The residue that marks this site is the serine of an Asp-Ser-Leu motif, the usual cofactor attachment point in carrier proteins. The target is a phosphopantetheine-binding protein from Thermodesulfobacteriota, possibly just one domain of it, and the binder is a nanobody. Every structure here is predicted, and every effect comes from comparing modelled interfaces, with nothing measured.

Target: MELIEELKQLMLEVGVEPAVVEQLDPSRLLAQQGVDSLDGPAFVMAVERRYGINISDADALRLKTLENFADRIGAGR

Starting nanobody: EVQLVESGGGLVQPGGSLRLSCAASGRLNSNVTVGWFRQAPGKGRELVASIFISTGKTYYPDSVEGRFTISRDNAKRMVYLQMNSLRAEDTAVYYCAAKEIIRPGVSEKYWGQGTQVTVSS

The predicted pose of the binder on its target:
């Protein structure tokens, strides 16, 4: 399964609406595509748990697109 | 059924501090993010802090730059916003909000009524 598709599945798991998830463009800002500002903390934690990485508060501020998250995961933790 | 009630707002001098409280009544599971938002006159509502209740992990946008701290007391079902070094531009109505994960693809969002914070000499 492609990493972007795994991240979209995690968005569903944290309660983001399916119609929003289906339309997510990986290169565009999540905040401009219907992802609620309150979805961020749960999604970051879901990513941490799924991929065994630690995303600091400073890192989380820079992760604004699905591609940003994918790049962070690919950096090996 | 879930209700959020803010308190602790008021008038404070520049440089001062205030602590806002958000009390939750009703049933909330631990898969919930609580956040504080503010809305200044003529502006949109903006997030200033959030916390994931089960782990206590916090998130802050760039705009607050370390002056605000969100915290929780799960036993009392309370979330707090400690605001330090207050400035006139922090004047706004502050809202507590919660987003509860119900199941994949489904969440519920709740808002409080707001509490006024005014920073003025």
């Amino acid at each position: 399964m492609e990493l972007i598709e795994e991240l979209k599945q995690l968005m569903l798991e944290v309660g983001v609406e399916p119609a929003v998830v289906e339309q997510l463009d990986p290169s565009r800002l999540l905040a401009q595509q219907g992802v609620d500002s309150l979805d961020g903390p749960a999604f970051v934690m879901a990513v941490e748990r799924r991929y065994g990485i630690n995303i600091s508060d400073a890192d989380a501020l820079r992760l604004k697109t699905l591609e940003n998250f994918a790049d962070r995961i690919g950096a090996g933790r | 059924e879930v209700q959020l009630v803010e308190s602790g707002g008021g008038l404070v001098q520049p440089g001062g501090s205030l602590r806002l409280s958000c009390a939750a009544s009703g049933r909330l599971n631990s898969n919930v993010t609580v956040g504080w938002f503010r809305q200044a006159p003529g502006k949109g509502r903006e997030l200033v802090a959030s916390i994931f209740i089960s782990t206590g992990k916090t998130y802050y946008p760039d705009s607050v730059e370390g002056r605000f701290t969100i915290s929780r007391d799960n036993a009392k079902r309370m979330v707090y916003l400690q605001m330090n070094s207050l400035r006139a531009e922090d004047t706004a109505v502050y809202y507590c909000a919660a987003k509860e994960i119900i199941r994949p693809g489904v969440s519920e969002k709740y808002w409080g009524q707001g509490t006024q914070v005014t920073v003025s000499s």

Numbering runs sequentially along each chain, without an antibody scheme, which makes the motif Asp36-Ser37-Leu38. At the start, the nanobody's Thr33 (CDR1) and Phe37 (framework) rest on the target's Leu38. CDR2 covers the helix bearing Ala42, Met45 and Glu48. In CDR3, Lys99 and Lys109 pair with the target's aspartates, while residues 101 to 107 follow its Leu12 to Gly15 stretch. All mutations are in the nanobody, and each is made on the best design so far.

## Design 1: G35R and P104D

With G35R in CDR1 and P104D in CDR3, the nanobody is far less likely to bind, by the model. Before the change, Gly35 grazes the target's Leu38 and Pro104 rests on its Glu13. The variant has no reliable pose, so any explanation is an inference: arginine may crowd Leu38, and aspartate may repel Glu13. Neither mutation is kept.

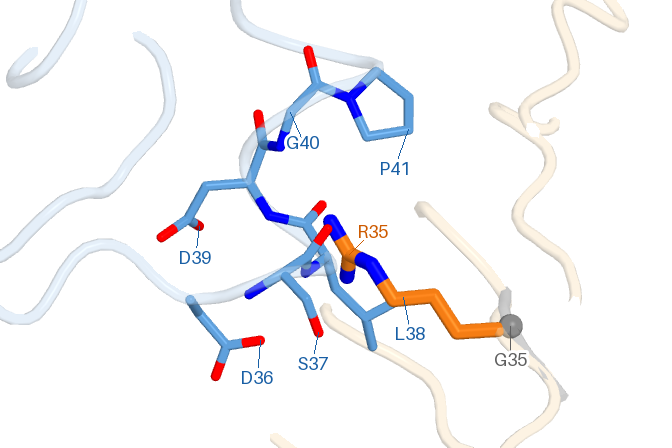
G35R, laid onto the earlier pose near the target's Asp36 to Pro41, with the old side chain gray, the new one orange and target residues blue. Throughout, dashed lines are the polar contacts of just the one model drawn; some don't hold up in repeat predictions, and the text doesn't count them.

## Design 2: T55L and Y59K

Predicted binding is weaker with T55L and Y59K, both in CDR2. Thr55 lies against the target's Met45, whereas leucine only brushes Arg49. Lys59 trades tyrosine's faint contact with the target's Pro41 for a salt bridge to Glu48 and a hydrogen bond to the Ile55 backbone.

However, the pose shifts. The nanobody's Lys57 loses its own bond to that backbone, and Thr33 leaves Leu38 and Pro41. The new lysine seems mostly to duplicate an existing role, and the starting design stays ahead.

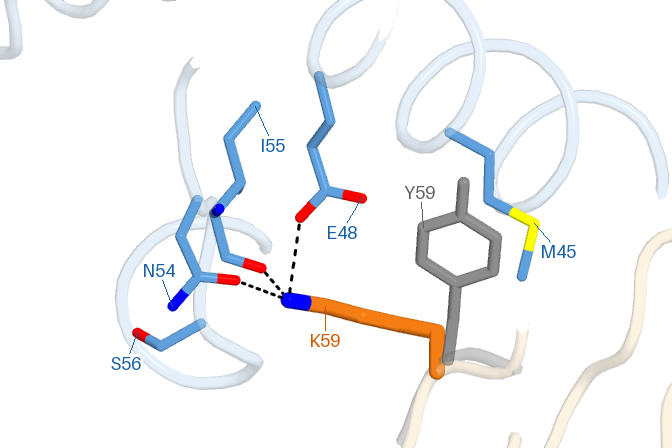
Y59K near the target's Met45, Glu48 and Ile55, with the old binder laid onto the new pose.

## Design 3: N31R and F52Y

N31R in CDR1 and F52Y in CDR2 give a better predicted binder. Position 31 has no consistent target contact as either residue, and Tyr52 covers the target's Ala42 and Met45 just as phenylalanine does. An aromatic ring suits that nonpolar patch, and extra positive charge may suit this acidic target, but the contacts don't explain the gain. Both mutations carry forward.

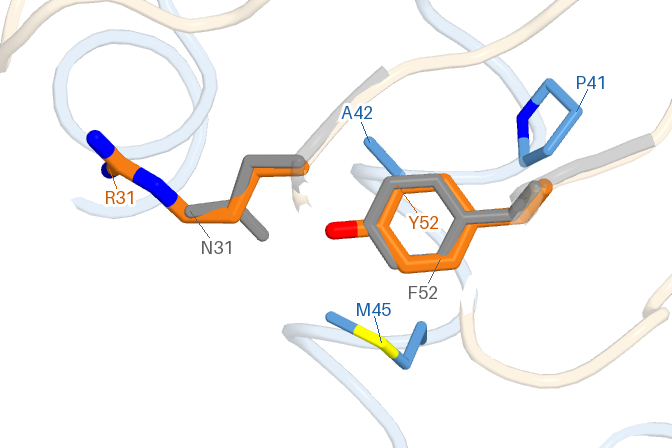
F52Y and N31R, with the target's Pro41, Ala42 and Met45.

## Design 4: T33H and V106I

T33H in CDR1 plus V106I in CDR3 reduces predicted binding. Thr33 sits against the target's Leu38 and Pro41, while histidine contacts Ala42 instead. Position 106 only skims the target's Gly15 either way.

New contacts form with the target's Met45, Asp57 and Leu61, but the nanobody's Tyr52, Thr55 and Lys99 each lose some packing. The larger ring at 33 may be unsettling its neighbors, though it isn't tested alone. The pair is dropped.

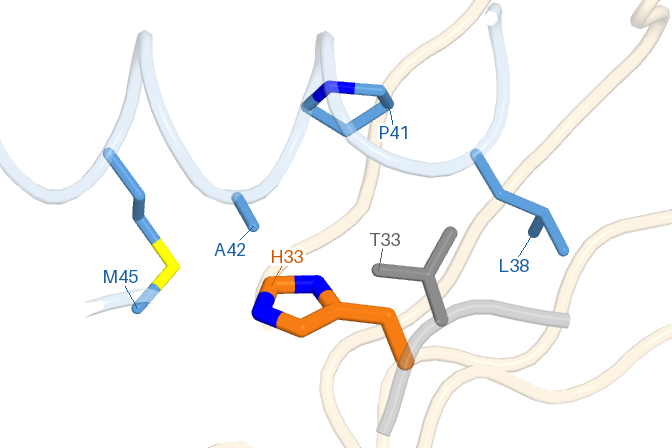
T33H with the target's Leu38, Pro41, Ala42 and Met45.

## Design 5: Y59F and G105R

Combining Y59F in CDR2 with G105R in CDR3 is predicted to be very damaging. Locally, both look reasonable. Phe59 keeps tyrosine's contact with the target's Pro41 and adds Val44 and Ala60. Arg105 retains glycine's backbone hydrogen bond to the target's Leu12 and also leans on that residue.

Elsewhere, the nanobody's Lys99 stops packing on Asp36, and its Ser107 on Gly15. That may reflect a displaced CDR3, though it hardly explains so large a drop. Design 3 remains the best design so far.

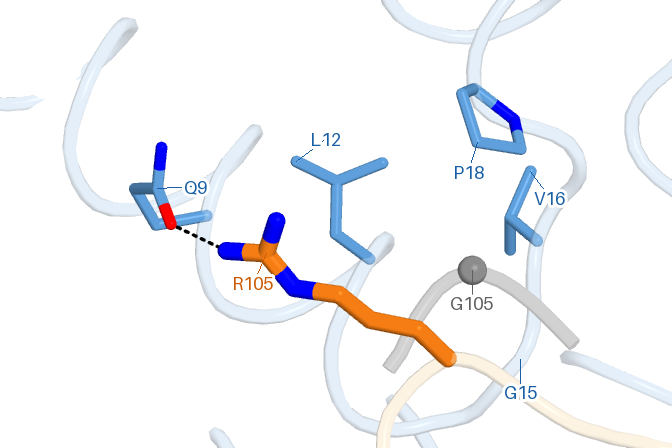
G105R with the target's Gln9, Leu12, Gly15, Val16 and Pro18.

## Design 6: G35A and A97D

The model rates binding much less likely with G35A in CDR1 and A97D at the base of CDR3. Gly35 and Ala97 both lightly touch the target's Leu38, and the variant has no dependable pose. Burying a carboxylate beside leucine would be costly, and even an added methyl could crowd it. The two effects can't be separated, and both mutations are discarded.

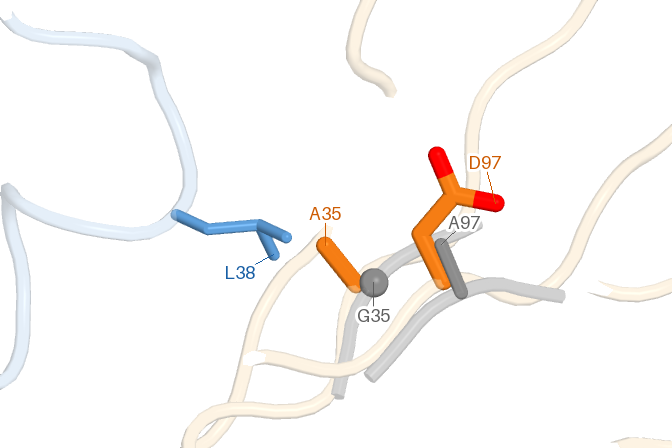
A97D and G35A beside the target's Leu38.

## Design 7: V34T and S107D

V34T in CDR1 and S107D in CDR3 make a much poorer predicted binder, for which the model settles on no pose. Val34 has only marginal contact with the target's Leu38, while Ser107 rests on its Gly15 and hydrogen-bonds to the backbone there. Aspartate cannot donate that kind of bond as a hydroxyl can. Threonine at 34, normally an inward-facing position, might also disturb the nanobody's core. Neither is retained.

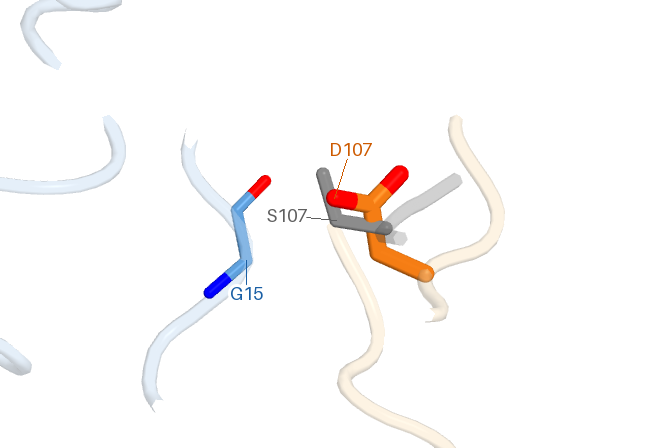
S107D beside the target's Gly15.

## Design 8: P104R

Predicted binding is stronger with P104R alone, in CDR3. Proline simply rests against the target's Glu13. Arginine keeps that packing, forms a salt bridge with the glutamate, hydrogen-bonds to Gln9 and lies along Leu12. Its long stem and charged tip appear well matched to a helix face that mixes nonpolar and acidic groups. This becomes the best design so far.

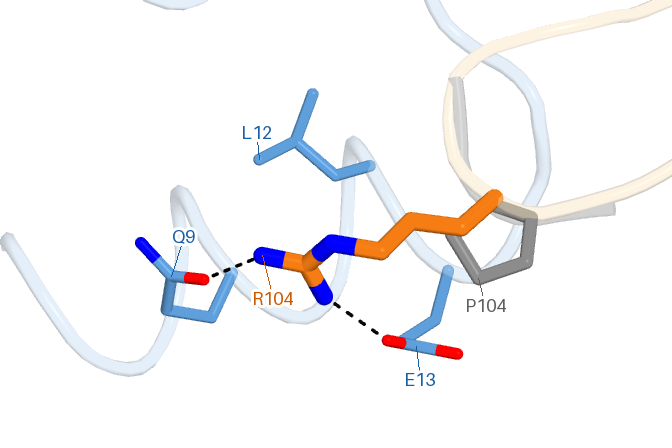
P104R with the target's Gln9, Leu12 and Glu13.

## Design 9: K57R and Y59W

Together, K57R and Y59W in CDR2 are predicted to be advantageous. In the preceding model, Lys57 touches the target's Val44 and pairs with Glu48. Arginine keeps the salt bridge and hydrogen-bonds to the target's Ile55 backbone. Tyr59, by now against the target's Leu61, gives way to a tryptophan spanning Pro41, Met45 and Asp57.

The broad indole and the guanidinium's several donors could each help, enough to offset the nanobody's Thr33 slipping off Leu38. Both carry forward, with the credit shared.

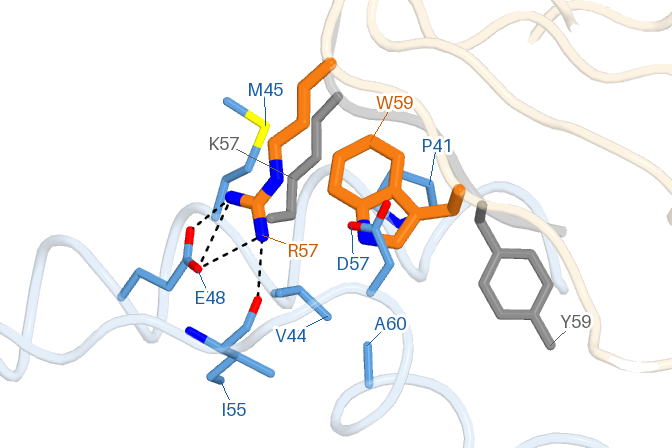
K57R and Y59W with the target's Pro41, Met45, Glu48, Ile55 and Asp57.

## Design 10: R104P and V106S

Predicted binding is reduced by R104P and V106S in CDR3. Returning to proline removes the salt bridge to the target's Glu13, the hydrogen bond to Gln9 and the contact with Leu12, leaving only packing on Glu13. Serine at 106 is as peripheral to the target's Gly15 as valine is. Given design 8, losing arginine is the likelier cause, and Arg104 and Val106 stay.

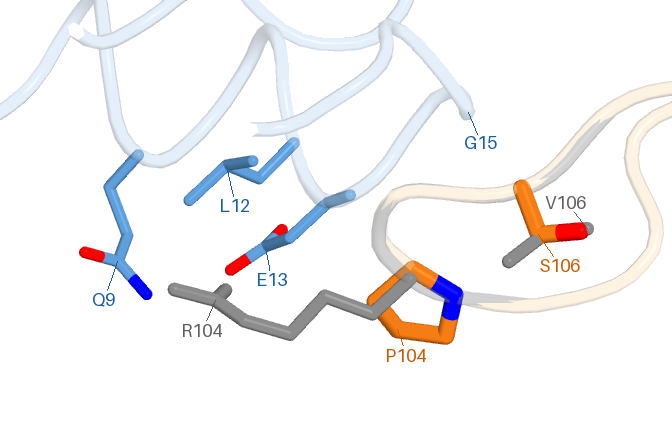
R104P and V106S with the target's Gln9, Leu12, Glu13 and Gly15.

## Design 11: G105S

G105S in CDR3 leaves predicted binding essentially unchanged. Serine preserves the backbone hydrogen bond to the target's Leu12 and picks up Pro18. Meanwhile, the nanobody's Lys99 loses packing on Asp36 and Asp39 but keeps its salt bridges. A small side chain apparently fits without a net benefit, so glycine stays.

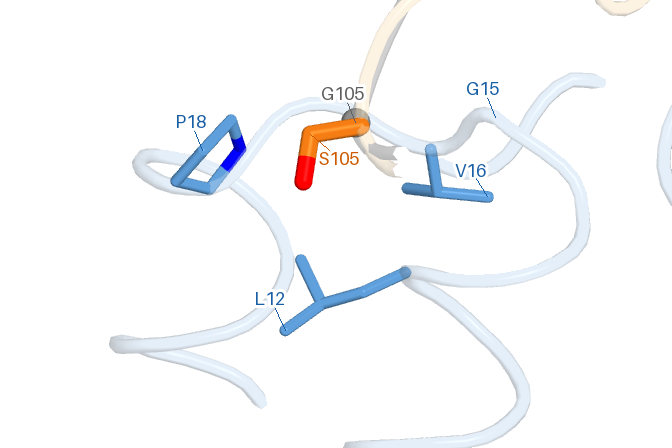
G105S with the target's Leu12, Gly15, Val16 and Pro18.

## Design 12: T33Y

T33Y in CDR1 yields a poorer predicted binder. Threonine contacts the target's Pro41, whereas tyrosine reaches Ala42 and Met45 and hydrogen-bonds to Arg49. The nanobody's Phe37, Leu47 and Ser50 gain contacts too. But its Tyr52 loses Met45, and Trp59 loses both Met45 and Pro41. The new ring seems to compete for surface that the CDR2 aromatics already cover, and it isn't kept.

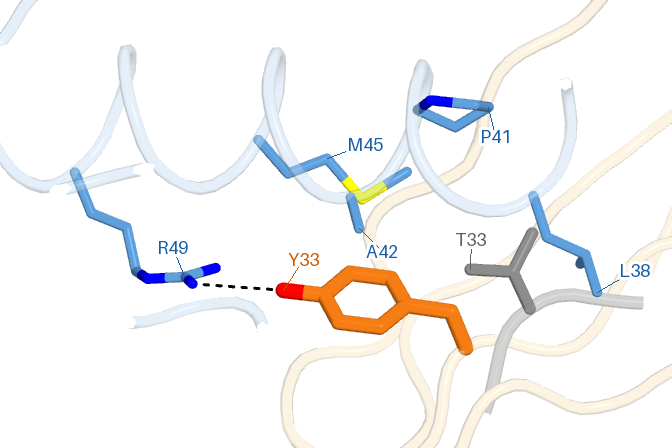
T33Y with the target's Leu38, Pro41, Ala42, Met45 and Arg49.

## Design 13: T33L

With T33L in CDR1, predicted binding is weaker. Leucine holds on to the target's Pro41 and adds Ala42, and other nanobody residues pick up Ser37 and Leu61. However, the nanobody's Lys99 loses both its packing and its salt bridge with Asp36. As with histidine and tyrosine, extra bulk at 33 appears to cost contacts elsewhere, so threonine remains.

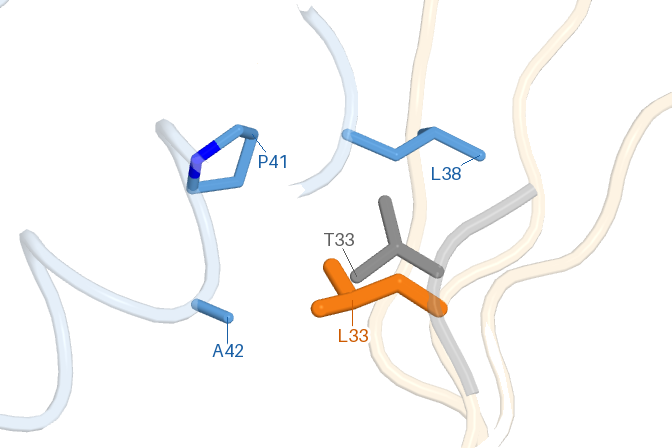
T33L with the target's Leu38, Pro41 and Ala42.

## Design 14: G35W

G35W in CDR1 is predicted to be severely damaging, and no credible pose emerges. Glycine makes only a glancing contact with the target's Leu38, but its missing side chain probably provides the room that leucine needs. This single mutation supports that reading, which also fits designs 1 and 6. Gly35 stays.

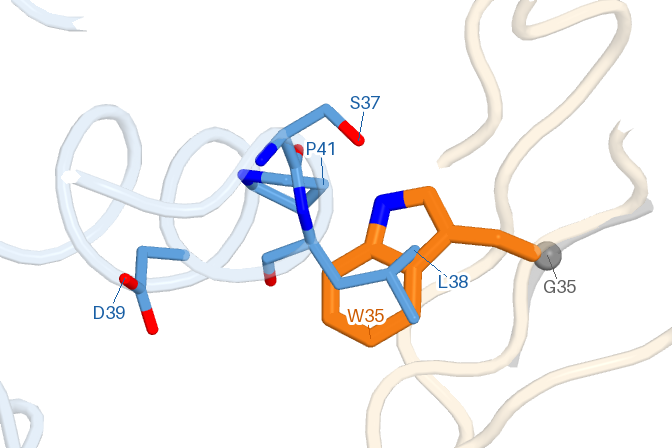
G35W, laid onto the earlier pose, with the target's Ser37, Leu38, Asp39 and Pro41.

## Design 15: Y52N and G105N

Y52N in CDR2 with G105N in CDR3 is far less likely to bind, by the model. Before the change, Tyr52 covers the target's Met45 and Gly105 bonds to its Leu12 backbone. The variant cannot be placed with confidence. Asparagine may be too small and polar to replace the ring at 52, too large for 105, or both. The pair is set aside.

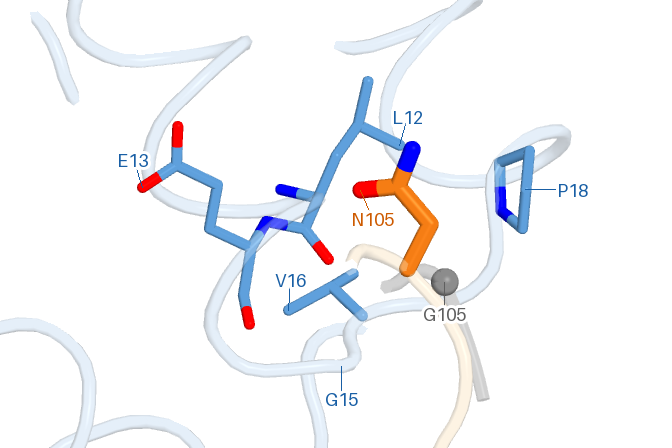
G105N with the target's Leu12, Glu13, Gly15, Val16 and Pro18.

## Design 16: G105V

Predicted binding is much weaker with G105V in CDR3. Valine maintains the backbone bond to the target's Leu12 and packs against Leu12 and Pro18. Some contacts appear outside CDR3, but the nanobody's Arg104 loses packing on Glu13, Ser107 loses its hydrogen bond to Gly15, and Trp59 leaves the target's Asp57. Since serine is tolerated, valine's branched bulk probably distorts the loop. Glycine is retained.

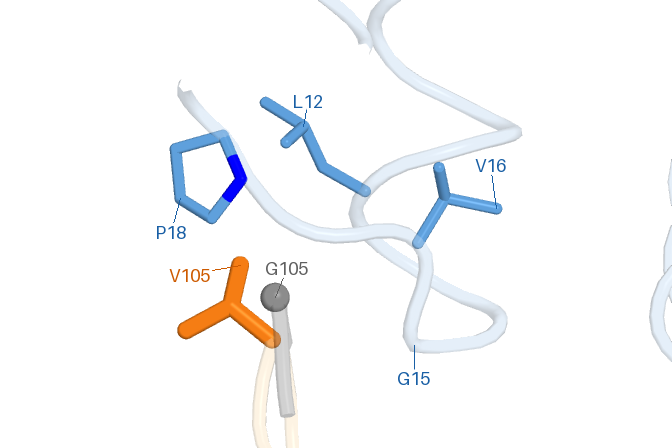
G105V with the target's Leu12, Gly15, Val16 and Pro18.

## Design 17: K99Y

K99Y in CDR3 sharply reduces predicted binding. Lys99 lies against the target's Asp36, Leu38 and Asp39 and forms salt bridges with both aspartates. With tyrosine there is no trustworthy pose. A neutral, rigid ring cannot balance those charges and may crowd the site as well, so lysine stays.

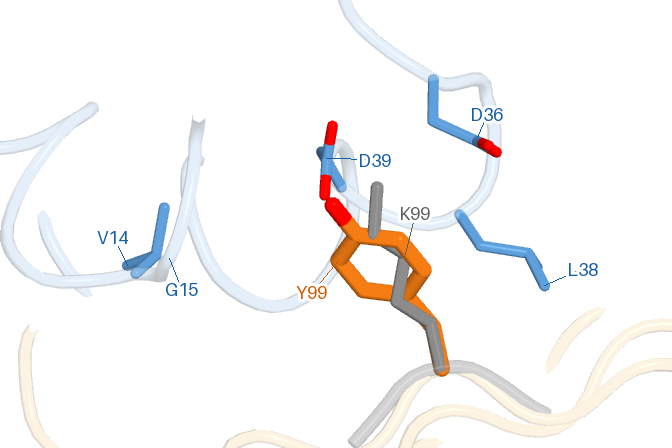
K99Y, laid onto the earlier pose, with the target's Val14, Gly15, Asp36, Leu38 and Asp39.

## What the predictions favor

Design 9 is the best overall, carrying N31R, F52Y, K57R, Y59W and P104R. Its predicted binding is far stronger than the starting nanobody's, and its modelled interface is confident. In that model, the nanobody's Arg31 also hydrogen-bonds to the target's Glu13 backbone.

Final nanobody: EVQLVESGGGLVQPGGSLRLSCAASGRLNSRVTVGWFRQAPGKGRELVASIYISTGRTWYPDSVEGRFTISRDNAKRMVYLQMNSLRAEDTAVYYCAAKEIIRRGVSEKYWGQGTQVTVSS

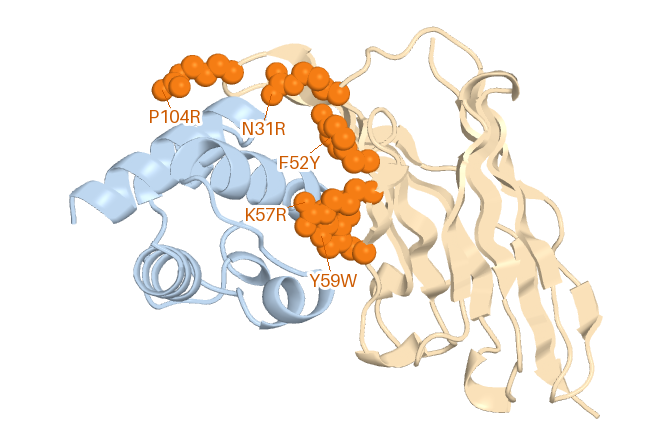
The whole final complex, with the target pale blue, the nanobody pale orange and side chains that differ from the start as orange spheres.

The predictions favor positive side chains facing the target's acidic residues: Lys99 at Asp36 and Asp39, Lys109 at Asp36, Arg104 at Glu13 and Arg57 at Glu48. Between those charges, they favor nonpolar cover, with the nanobody's Phe37 on Leu38, Ile101 on Val14, and the aromatics Tyr52 and Trp59 over the Pro41 and Met45 patch.

Small nanobody residues appear to matter as much: glycine at 35, threonine at 33, and glycine or serine at 105, with Ser107 bonding to the target's Gly15 backbone. Avoid bulk at 33, 35 and 105, even where it adds local contacts, and avoid losing the charge at 99. Aspartate at 97, 104 or 107 also looks unfavorable, although each is tested only alongside another mutation.